# Mutating the interface of a minibinder for a Nocardia DUF1877 protein

The starting design is a 66-residue minibinder that lays two helices and an N-terminal loop against a DUF1877 domain-containing protein from Nocardia.

Target sequence: MGAVMSFTKVGPADLERLTQDREWAERFVEQAHTPDTEPTGYLDKSWAGLRYLFEAARTGVDLFFTGRPLDIETKGYSTWTPEDVSYTAELLRALPFEKLADHYDPQRMDDTLVYPHVWVRDGDDGLRTLNYHYAQLVRVFDFADRHGSGFIQSFS

Starting design: NSNPNGTGMTYKEQLDFMLGLIILFTEKFLALDDKESDEGKDIINILKYLINFYDRFLPLYIKDQQ

The predicted pose of the binder on its target:
Amino acid sequence: MGAVMSFTKVGPADLERLTQDREWAERFVEQAHTPDTEPTGYLDKSWAGLRYLFEAARTGVDLFFTGRPLDIETKGYSTWTPEDVSYTAELLRALPFEKLADHYDPQRMDDTLVYPHVWVRDGDDGLRTLNYHYAQLVRVFDFADRHGSGFIQSFS
Amino acid sequence: NSNPNGTGMTYKEQLDFMLGLIILFTEKFLALDDKESDEGKDIINILKYLINFYDRFLPLYIKDQQ
């Protein structure tokens, strides 16, 4: 268990309804899932390490604060509009992982409390895990962008 | 790029979001049977990250209100 970040593609009609009907929104986020035939938006615990790299490389990508918190009782969900998705997808298309990897600094990441605080321990294995989840992030954003879709983002 | 003049959240919204997460993970920690487990240690690491982040943002919010 731990703090996991995940993105689930949501069409514009469902996105609109999520903001209009709290009871429906509660049920929707509970049942939301990515079909096996589509790219996964699962980042596991890598969201913090990726966020560190996005900031260090001055990319403009902000997985944490770009969306809008969903106004429901269950916390940890945000919505991303198709515009938010498209903007971020374009940044990601211009951003090979090598540009991020140049900033990987396990000692500094642990010194500055980057979750899950295992970067010195993991060394190059930590970087490989970040690369793996970055590739998933790029694919899911590209897929959602091509479909004119938004996201439900979970952080739990 | 956590600046409030981006496409996402204002400084207040960012602080409220972080506080909501801090509360969520604190409740998960208090509900654990074994707080010294790997899960308990992981939650402490999440809370350290979030609280450190909140503390860095609070002065920015206060300055922005002036």
């Amino acid at each position: 268990m731990g703090a996991v970040m995940s993105f689930t593609k949501v069409g514009p009609a469902d996105l609109e309804r999520l903001t209009q009907d709290r009871e429906w929104a509660e049920r929707f986020v509970e049942q939301a899932h990515t079909p096996d035939t589509e790219p996964t938006g699962y980042l596991d615990k890598s969201w913090a390490g990726l966020r560190y790299l996005f900031e260090a490389a001055r990319t403009g990508v902000d997985l944490f604060f770009t969306g809008r918190p969903l106004d429901i009782e269950t916390k940890g969900y945000s919505t991303w509009t198709p515009e938010d998705v498209s903007y971020t997808a374009e940044l990601l298309r211009a951003l090979p992982f090598e540009k991020l990897a140049d900033h990987y600094d396990p000692q500094r990441m642990d010194d500055t409390l980057v979750y899950p605080h295992v970067w010195v321990r993991d060394g190059d294995d930590g970087l490989r895990t970040l690369n793996y989840h970055y590739a998933q992030l790029v694919r899911v954003f590209d897929f959602a962008d091509r479909h004119g879709s938004g996201f439900i983002q979970s952080f739990s | 790029n956590s600046n409030p003049n981006g496409t996402g959240m204002t400084y207040k919204e960012q602080l409220d979001f972080m506080l909501g997460l801090i509360i969520l993970f604190t409740e998960k920690f208090l509900a654990l049977d074994d707080k010294e487990s790997d899960e308990g240690k992981d939650i402490i690491n999440i809370l350290k990250y979030l609280i450190n982040f909140y503390d860095r943002f609070l002065p920015l919010y206060i300055k922005d209100q002036q």

The binder's M9 forms a backbone hydrogen bond with target F65, and side chains from both helices gather around target F64 and F65. The first helix also reaches target F155, while the second runs past target Y115. All structures and outcomes here are computed predictions, with no binding measurements behind them.

## 1. F25I/I46W

In the binder, F25 on the first helix touches target A3, F155 and S156, and I46 on the second touches target G2, A3 and Y115. The mutant is predicted to weaken binding, so the starting design remains the baseline. W46 reaches target W47 and F155, but I25 has no lasting contact. Either the lost ring at 25 or crowding at 46 could be responsible.

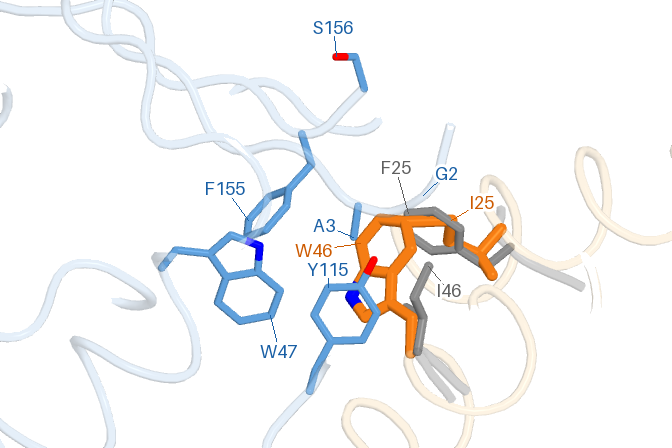
F25I/I46W near target A3, W47, Y115 and F155, with old side chains gray, new ones orange and target residues blue. Only one of the repeated predictions is pictured each time, with dashes for its possible hydrogen bonds; some don't hold up in repeat predictions, and the text doesn't count them.

## 2. D42P

The binder's D42, in the second helix, forms a salt bridge with target K45 and a hydrogen bond to target Y115. Proline is expected to reduce affinity. Both interactions disappear, which probably explains the cost, though proline may also disturb the helix.

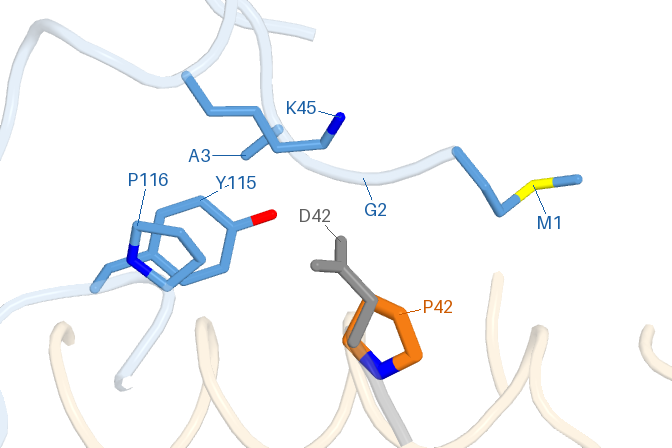
D42P beside target K45 and Y115.

## 3. E39F/L50K

On the second helix, E39 rests against target M1 and L50 against target F64. Together the mutations are predicted to weaken binding greatly. No reliable bound arrangement emerges, so new contacts cannot be assigned. Burying a lysine charge beside an aromatic ring is a plausible cause, but E39F may contribute.

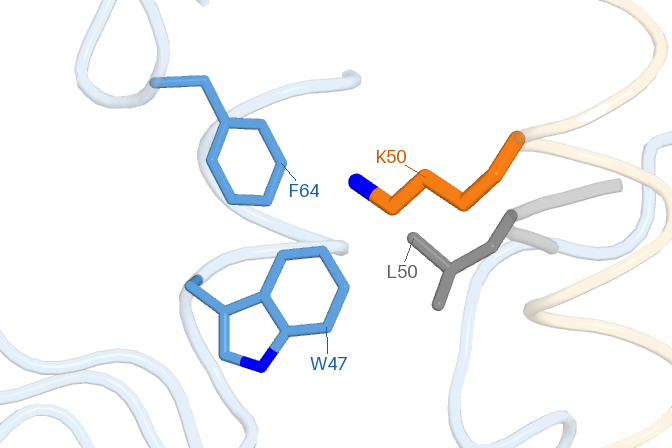
L50K with target W47 and F64.

## 4. F17S/L50I

The first helix's F17 lies against target F64, F65 and P69, and the binder's L50 also meets target F64. Affinity is expected to fall. S17 only grazes target P69, and I50 makes no consistent contact. Removing a large ring from this hydrophobic patch is a likely cost, although neither mutation is tested alone.

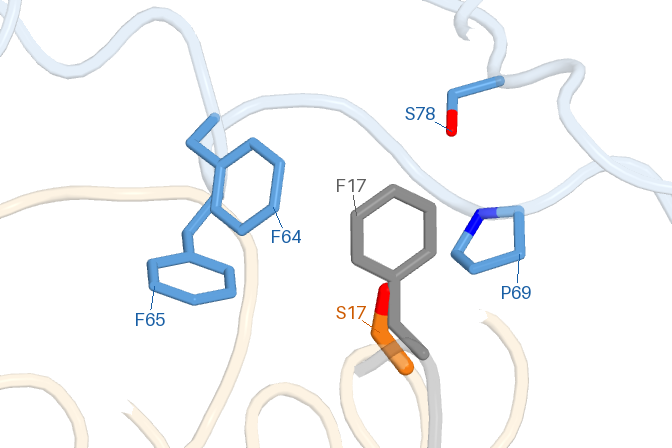
F17S facing target F64, F65 and P69.

## 5. M18T

M18, in the first helix, touches target F65. Threonine leaves predicted binding about the same. It scarcely reaches that ring, while the binder's L21 picks up target F64, so neighbors may compensate for the shorter side chain. Like other neutral mutations, it is not carried forward.

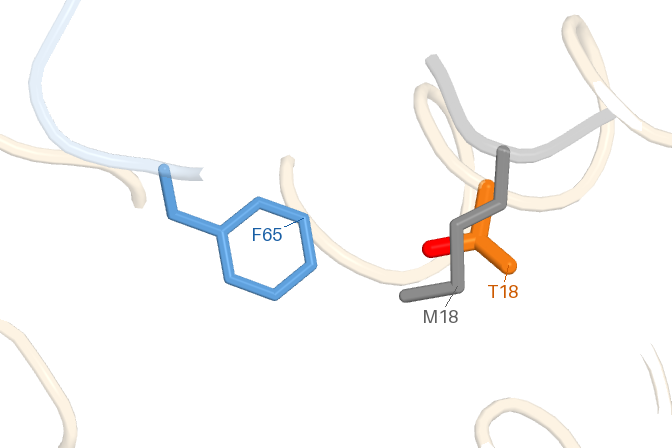
M18T next to target F65.

## 6. L21V/L50G

The binder's L21 contacts target F155, and its L50 contacts target F64. Shortening both has little effect on expected affinity. V21 still meets target F155, whereas G50 loses contact. The packing supplied by L50 therefore appears dispensable, at least in this pairing.

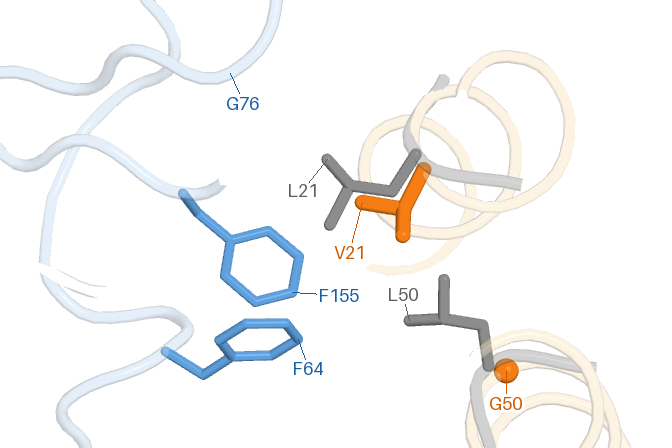
L21V/L50G with target F64 and F155.

## 7. D42Y

This mutation replaces the aspartate that bonds to target K45 and Y115 with an aromatic residue. It is predicted to weaken binding. Y42 lies against target K45 and P116 but makes neither the salt bridge nor the hydrogen bond. Taken with D42P, this suggests that the position depends on its polar interactions.

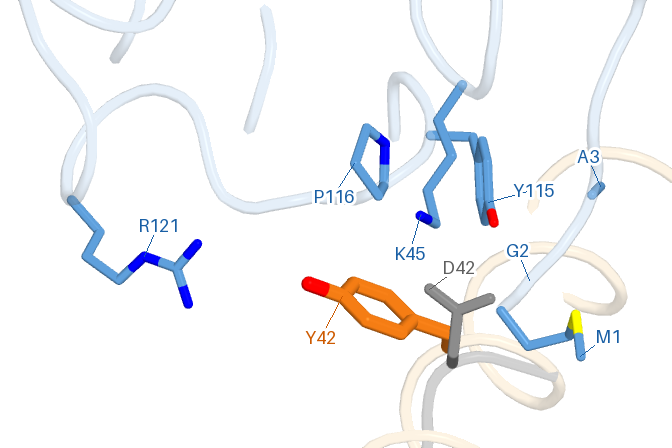
D42Y among target K45, Y115 and P116.

## 8. F25T/K28F

On the first helix, F25 covers target A3, F155 and S156, while K28 just brushes target S156. The mutant is expected to reduce affinity sharply, and its placement on the target is uncertain. Both mutants that remove F25 fare poorly, hinting that its ring matters, but each carries a second mutation.

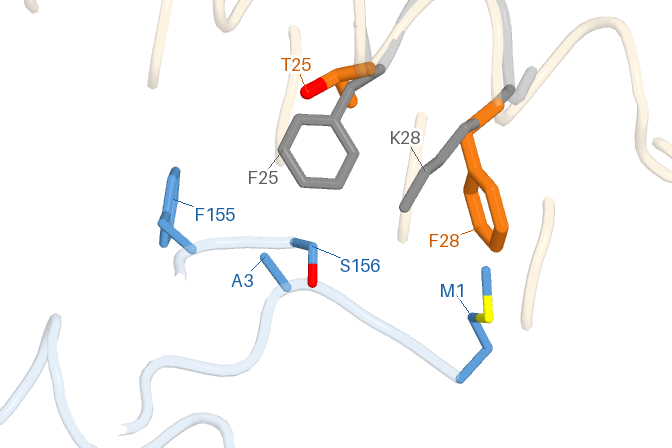
F25T/K28F laid onto the baseline's pose, near target A3, F155 and S156.

## 9. I46A

The binder's I46 sits against target G2, A3 and Y115. Alanine is predicted to strengthen binding, and I46A joins the baseline. A46 touches only target Y115, while the binder's D42 gains contact with target G2. A small residue that favors helices may let this segment settle more comfortably, which would also fit the result for the mutant containing I46W.

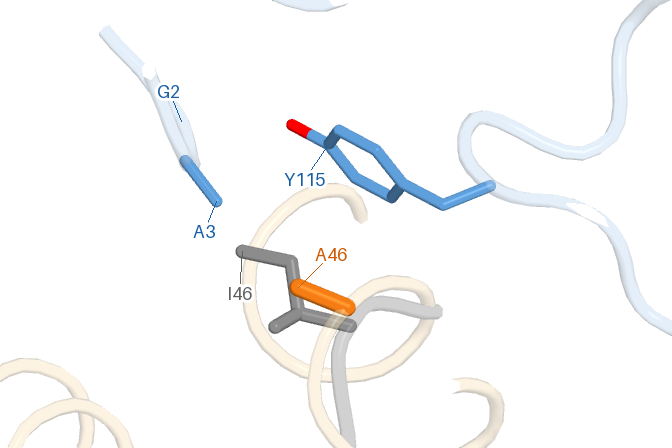
I46A beside target G2, A3 and Y115.

## 10. E13D/L50F

In the new baseline, E13 on the first helix has no stable target contact, and L50 still meets target F64. Predicted affinity is essentially unchanged. D13 skims target P69 and F50 reaches target W47 and F155, but the binder's F17 and F25 lose target F64 and F155, respectively. The gains and losses may cancel.

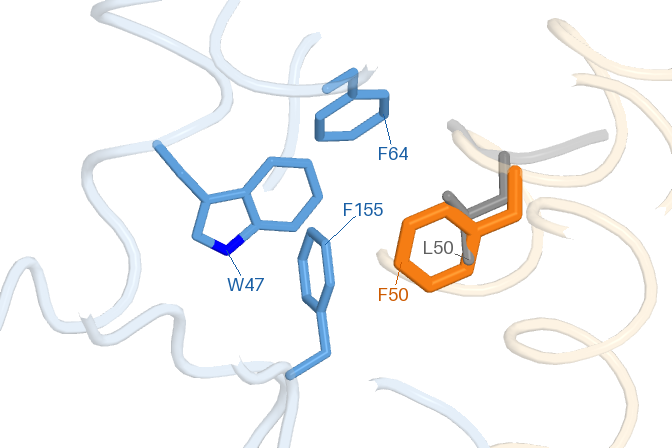
L50F among target W47, F64 and F155.

## 11. N1M/F57V

The binder's terminal N1 now has no regular partner, while F57 on its second helix touches target F65. Binding is predicted to stay much the same. The methionine finds no partner either, and V57 only brushes target F65, suggesting that a ring is unnecessary at 57.

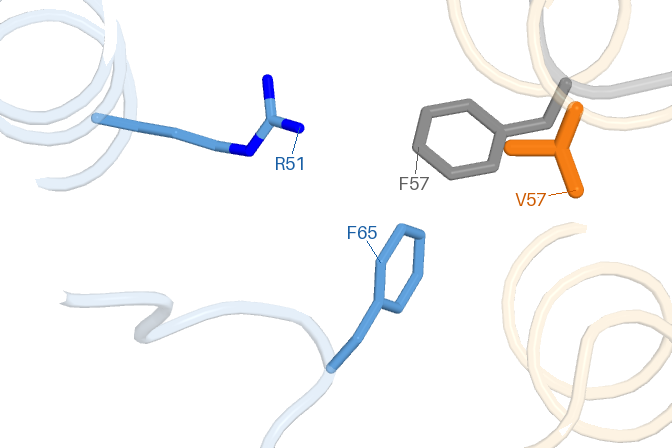
F57V near target R51 and F65.

## 12. F17Y/Y49Q

The binder's F17 contacts target F64, F65 and P69, and Y49 on its second helix nestles among target W47, A48, V114 and Y115. Expected affinity hardly moves. Y17 keeps the same partners. Q49 retains all but target A48 and hydrogen-bonds to the backbone of target Y115, which may offset the loss of its ring.

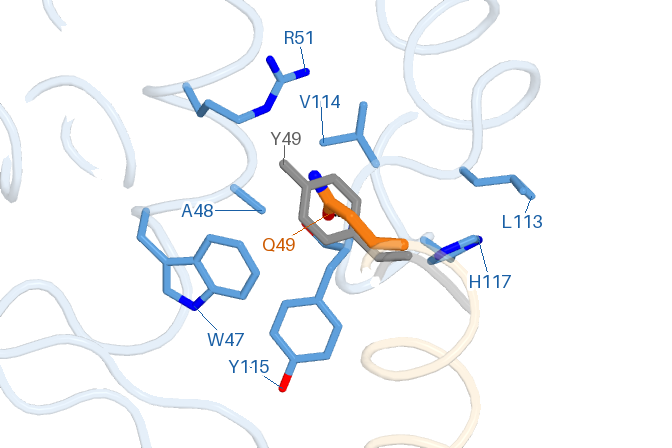
Y49Q with target W47, A48, V114 and Y115.

## 13. N52K

N52, on the second helix, leans on target L113. Lysine is predicted to leave binding about where it was. K52 keeps that contact and adds a hydrogen bond to the backbone of target T112. The cost of ordering and desolvating a flexible, charged side chain may absorb any benefit.

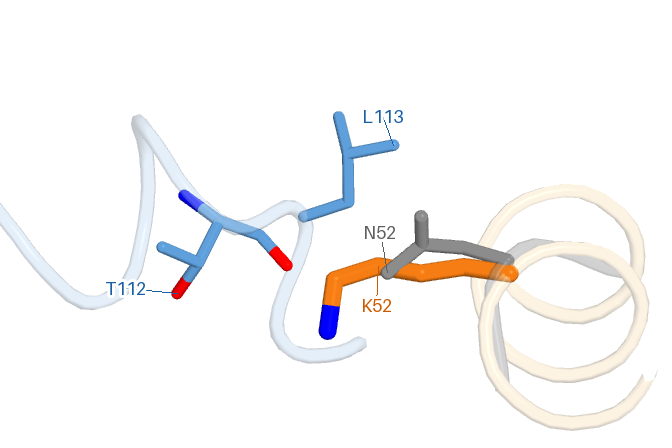
N52K alongside target T112 and L113.

## 14. F53T/F57V

A helical turn apart, the binder's F53 touches target R51, F64 and F65, and its F57 touches target F65. The pair of mutations is expected to enhance affinity, and both enter the baseline alongside I46A.

T53 still contacts target F64 and F65, and V57 contacts target F65. The binder's Y49 now reaches target F64, though its F17 loses that partner. Smaller side chains may let the helix fit more closely around the target's rings. The neutral result for N1M/F57V points toward a role for F53T, but the two mutations may act together.

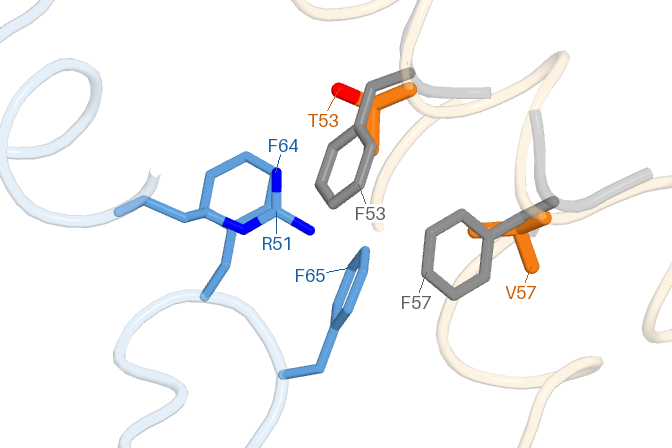
F53T/F57V against target R51, F64 and F65.

## 15. Y49I

The binder's Y49 now touches target W47, A48, F64, V114 and Y115 and hydrogen-bonds to target R51. Isoleucine is predicted to weaken binding. I49 makes only glancing contacts and no hydrogen bond. Since glutamine is tolerated in an earlier baseline, reach and a polar tip may matter more here than aromaticity.

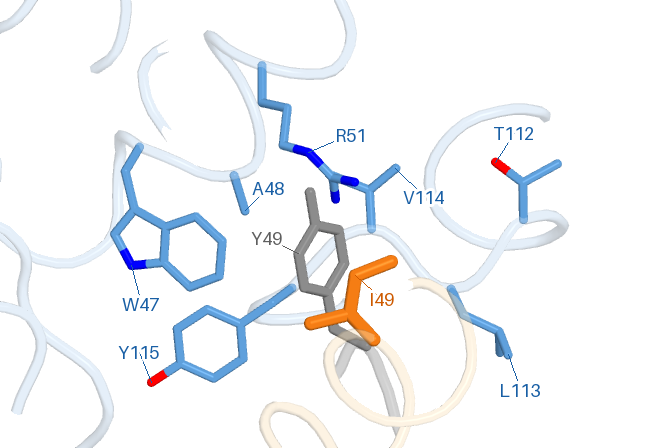
Y49I near target W47, R51 and Y115.

## 16. Q14N/F17W

On the first helix, Q14 touches target F65, and F17 touches target F65, P69 and F155. The mutant's expected affinity is close to the baseline's. Both positions keep their partners, and W17 adds target G76, Y77 and S78, plus a hydrogen bond to the backbone of target F64. The contacts do not explain why this broader footprint brings no gain.

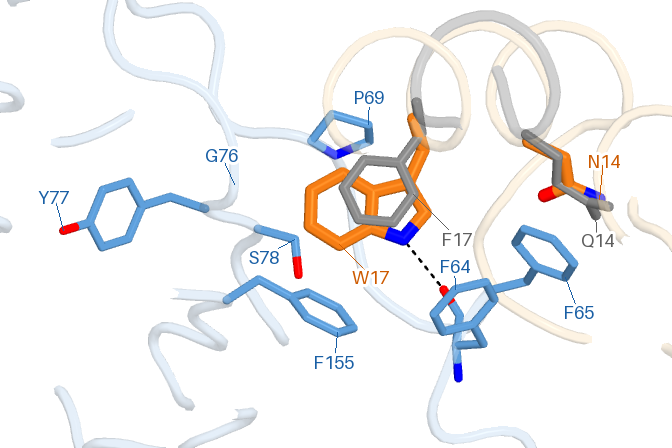
Q14N/F17W with target F64, F65, P69, S78 and F155.

## 17. K48R/N52S

Along the second helix, K48 has no persistent contact and N52 touches target L113. Little changes in predicted binding. R48 and S52 each merely graze target L113, suggesting that this edge of the interface contributes little.

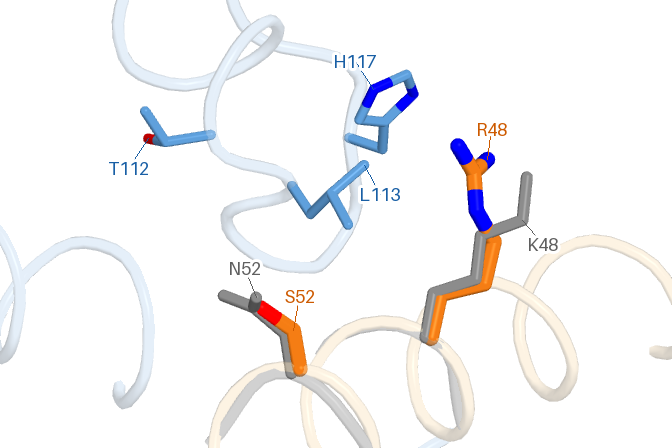
K48R/N52S near target T112, L113 and H117.

## 18. N5S

N5, in the binder's N-terminal loop, lightly touches target G60, D62, T66 and Y87. Serine is expected to leave affinity much as it is. S5 holds no lasting contact, so those light touches probably count for little.

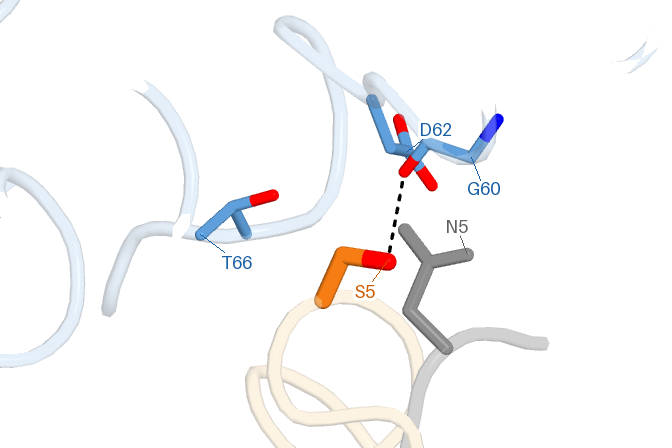
N5S near target G60, D62 and T66.

## 19. D55E

D55 lies on the second helix without a stable target partner. Predicted binding is again similar. E55 also finds no partner, as might be expected when the charge is kept and the side chain grows by only one carbon.

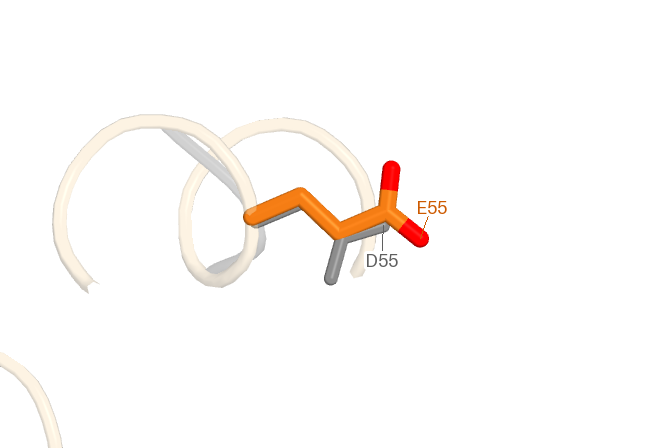
D55E, with no target residue close enough to draw.

## The resulting design and what the target favors

The best design of the series is mutant 14, which carries I46A/F53T/F57V. These mutations are predicted to strengthen binding greatly relative to the start, and the interface is modelled with confidence.

Final sequence: NSNPNGTGMTYKEQLDFMLGLIILFTEKFLALDDKESDEGKDIINALKYLINTYDRVLPLYIKDQQ

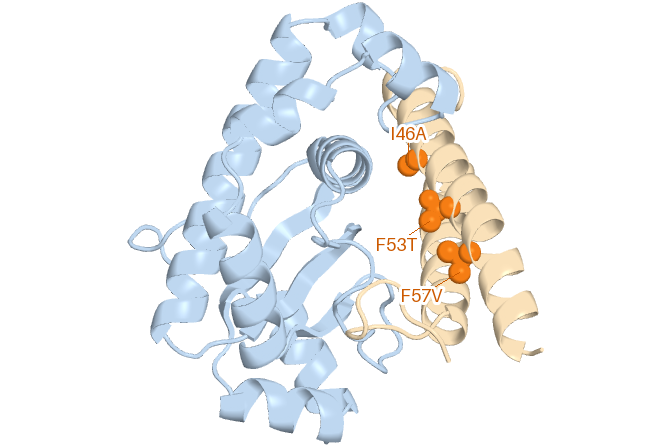
The final complex, with the target pale blue, the binder pale orange and the I46A/F53T/F57V side chains as orange spheres.

The predictions favor a binder that covers the hydrophobic surface formed by target F64, F65, P69 and F155, with the binder's M9 backbone bonded to target F65. On the first helix, they favor an aromatic residue at 17, a hydrophobic one at 21 and probably phenylalanine at 25, although this evidence comes from paired mutations.

On the second helix, they favor aspartate at 42 to engage target K45 and Y115, and a long side chain able to hydrogen-bond at 49. Smaller residues suit the neighboring positions: alanine at 46, and threonine at 53 together with valine at 57.

The changes to avoid are proline or tyrosine at binder position 42 and isoleucine at 49. With less certainty, the same goes for removing the ring at 17 or 25, adding bulk at 46 and placing lysine at 50. Extra contacts alone, such as those of the binder's W17 or K52, need not enhance predicted affinity.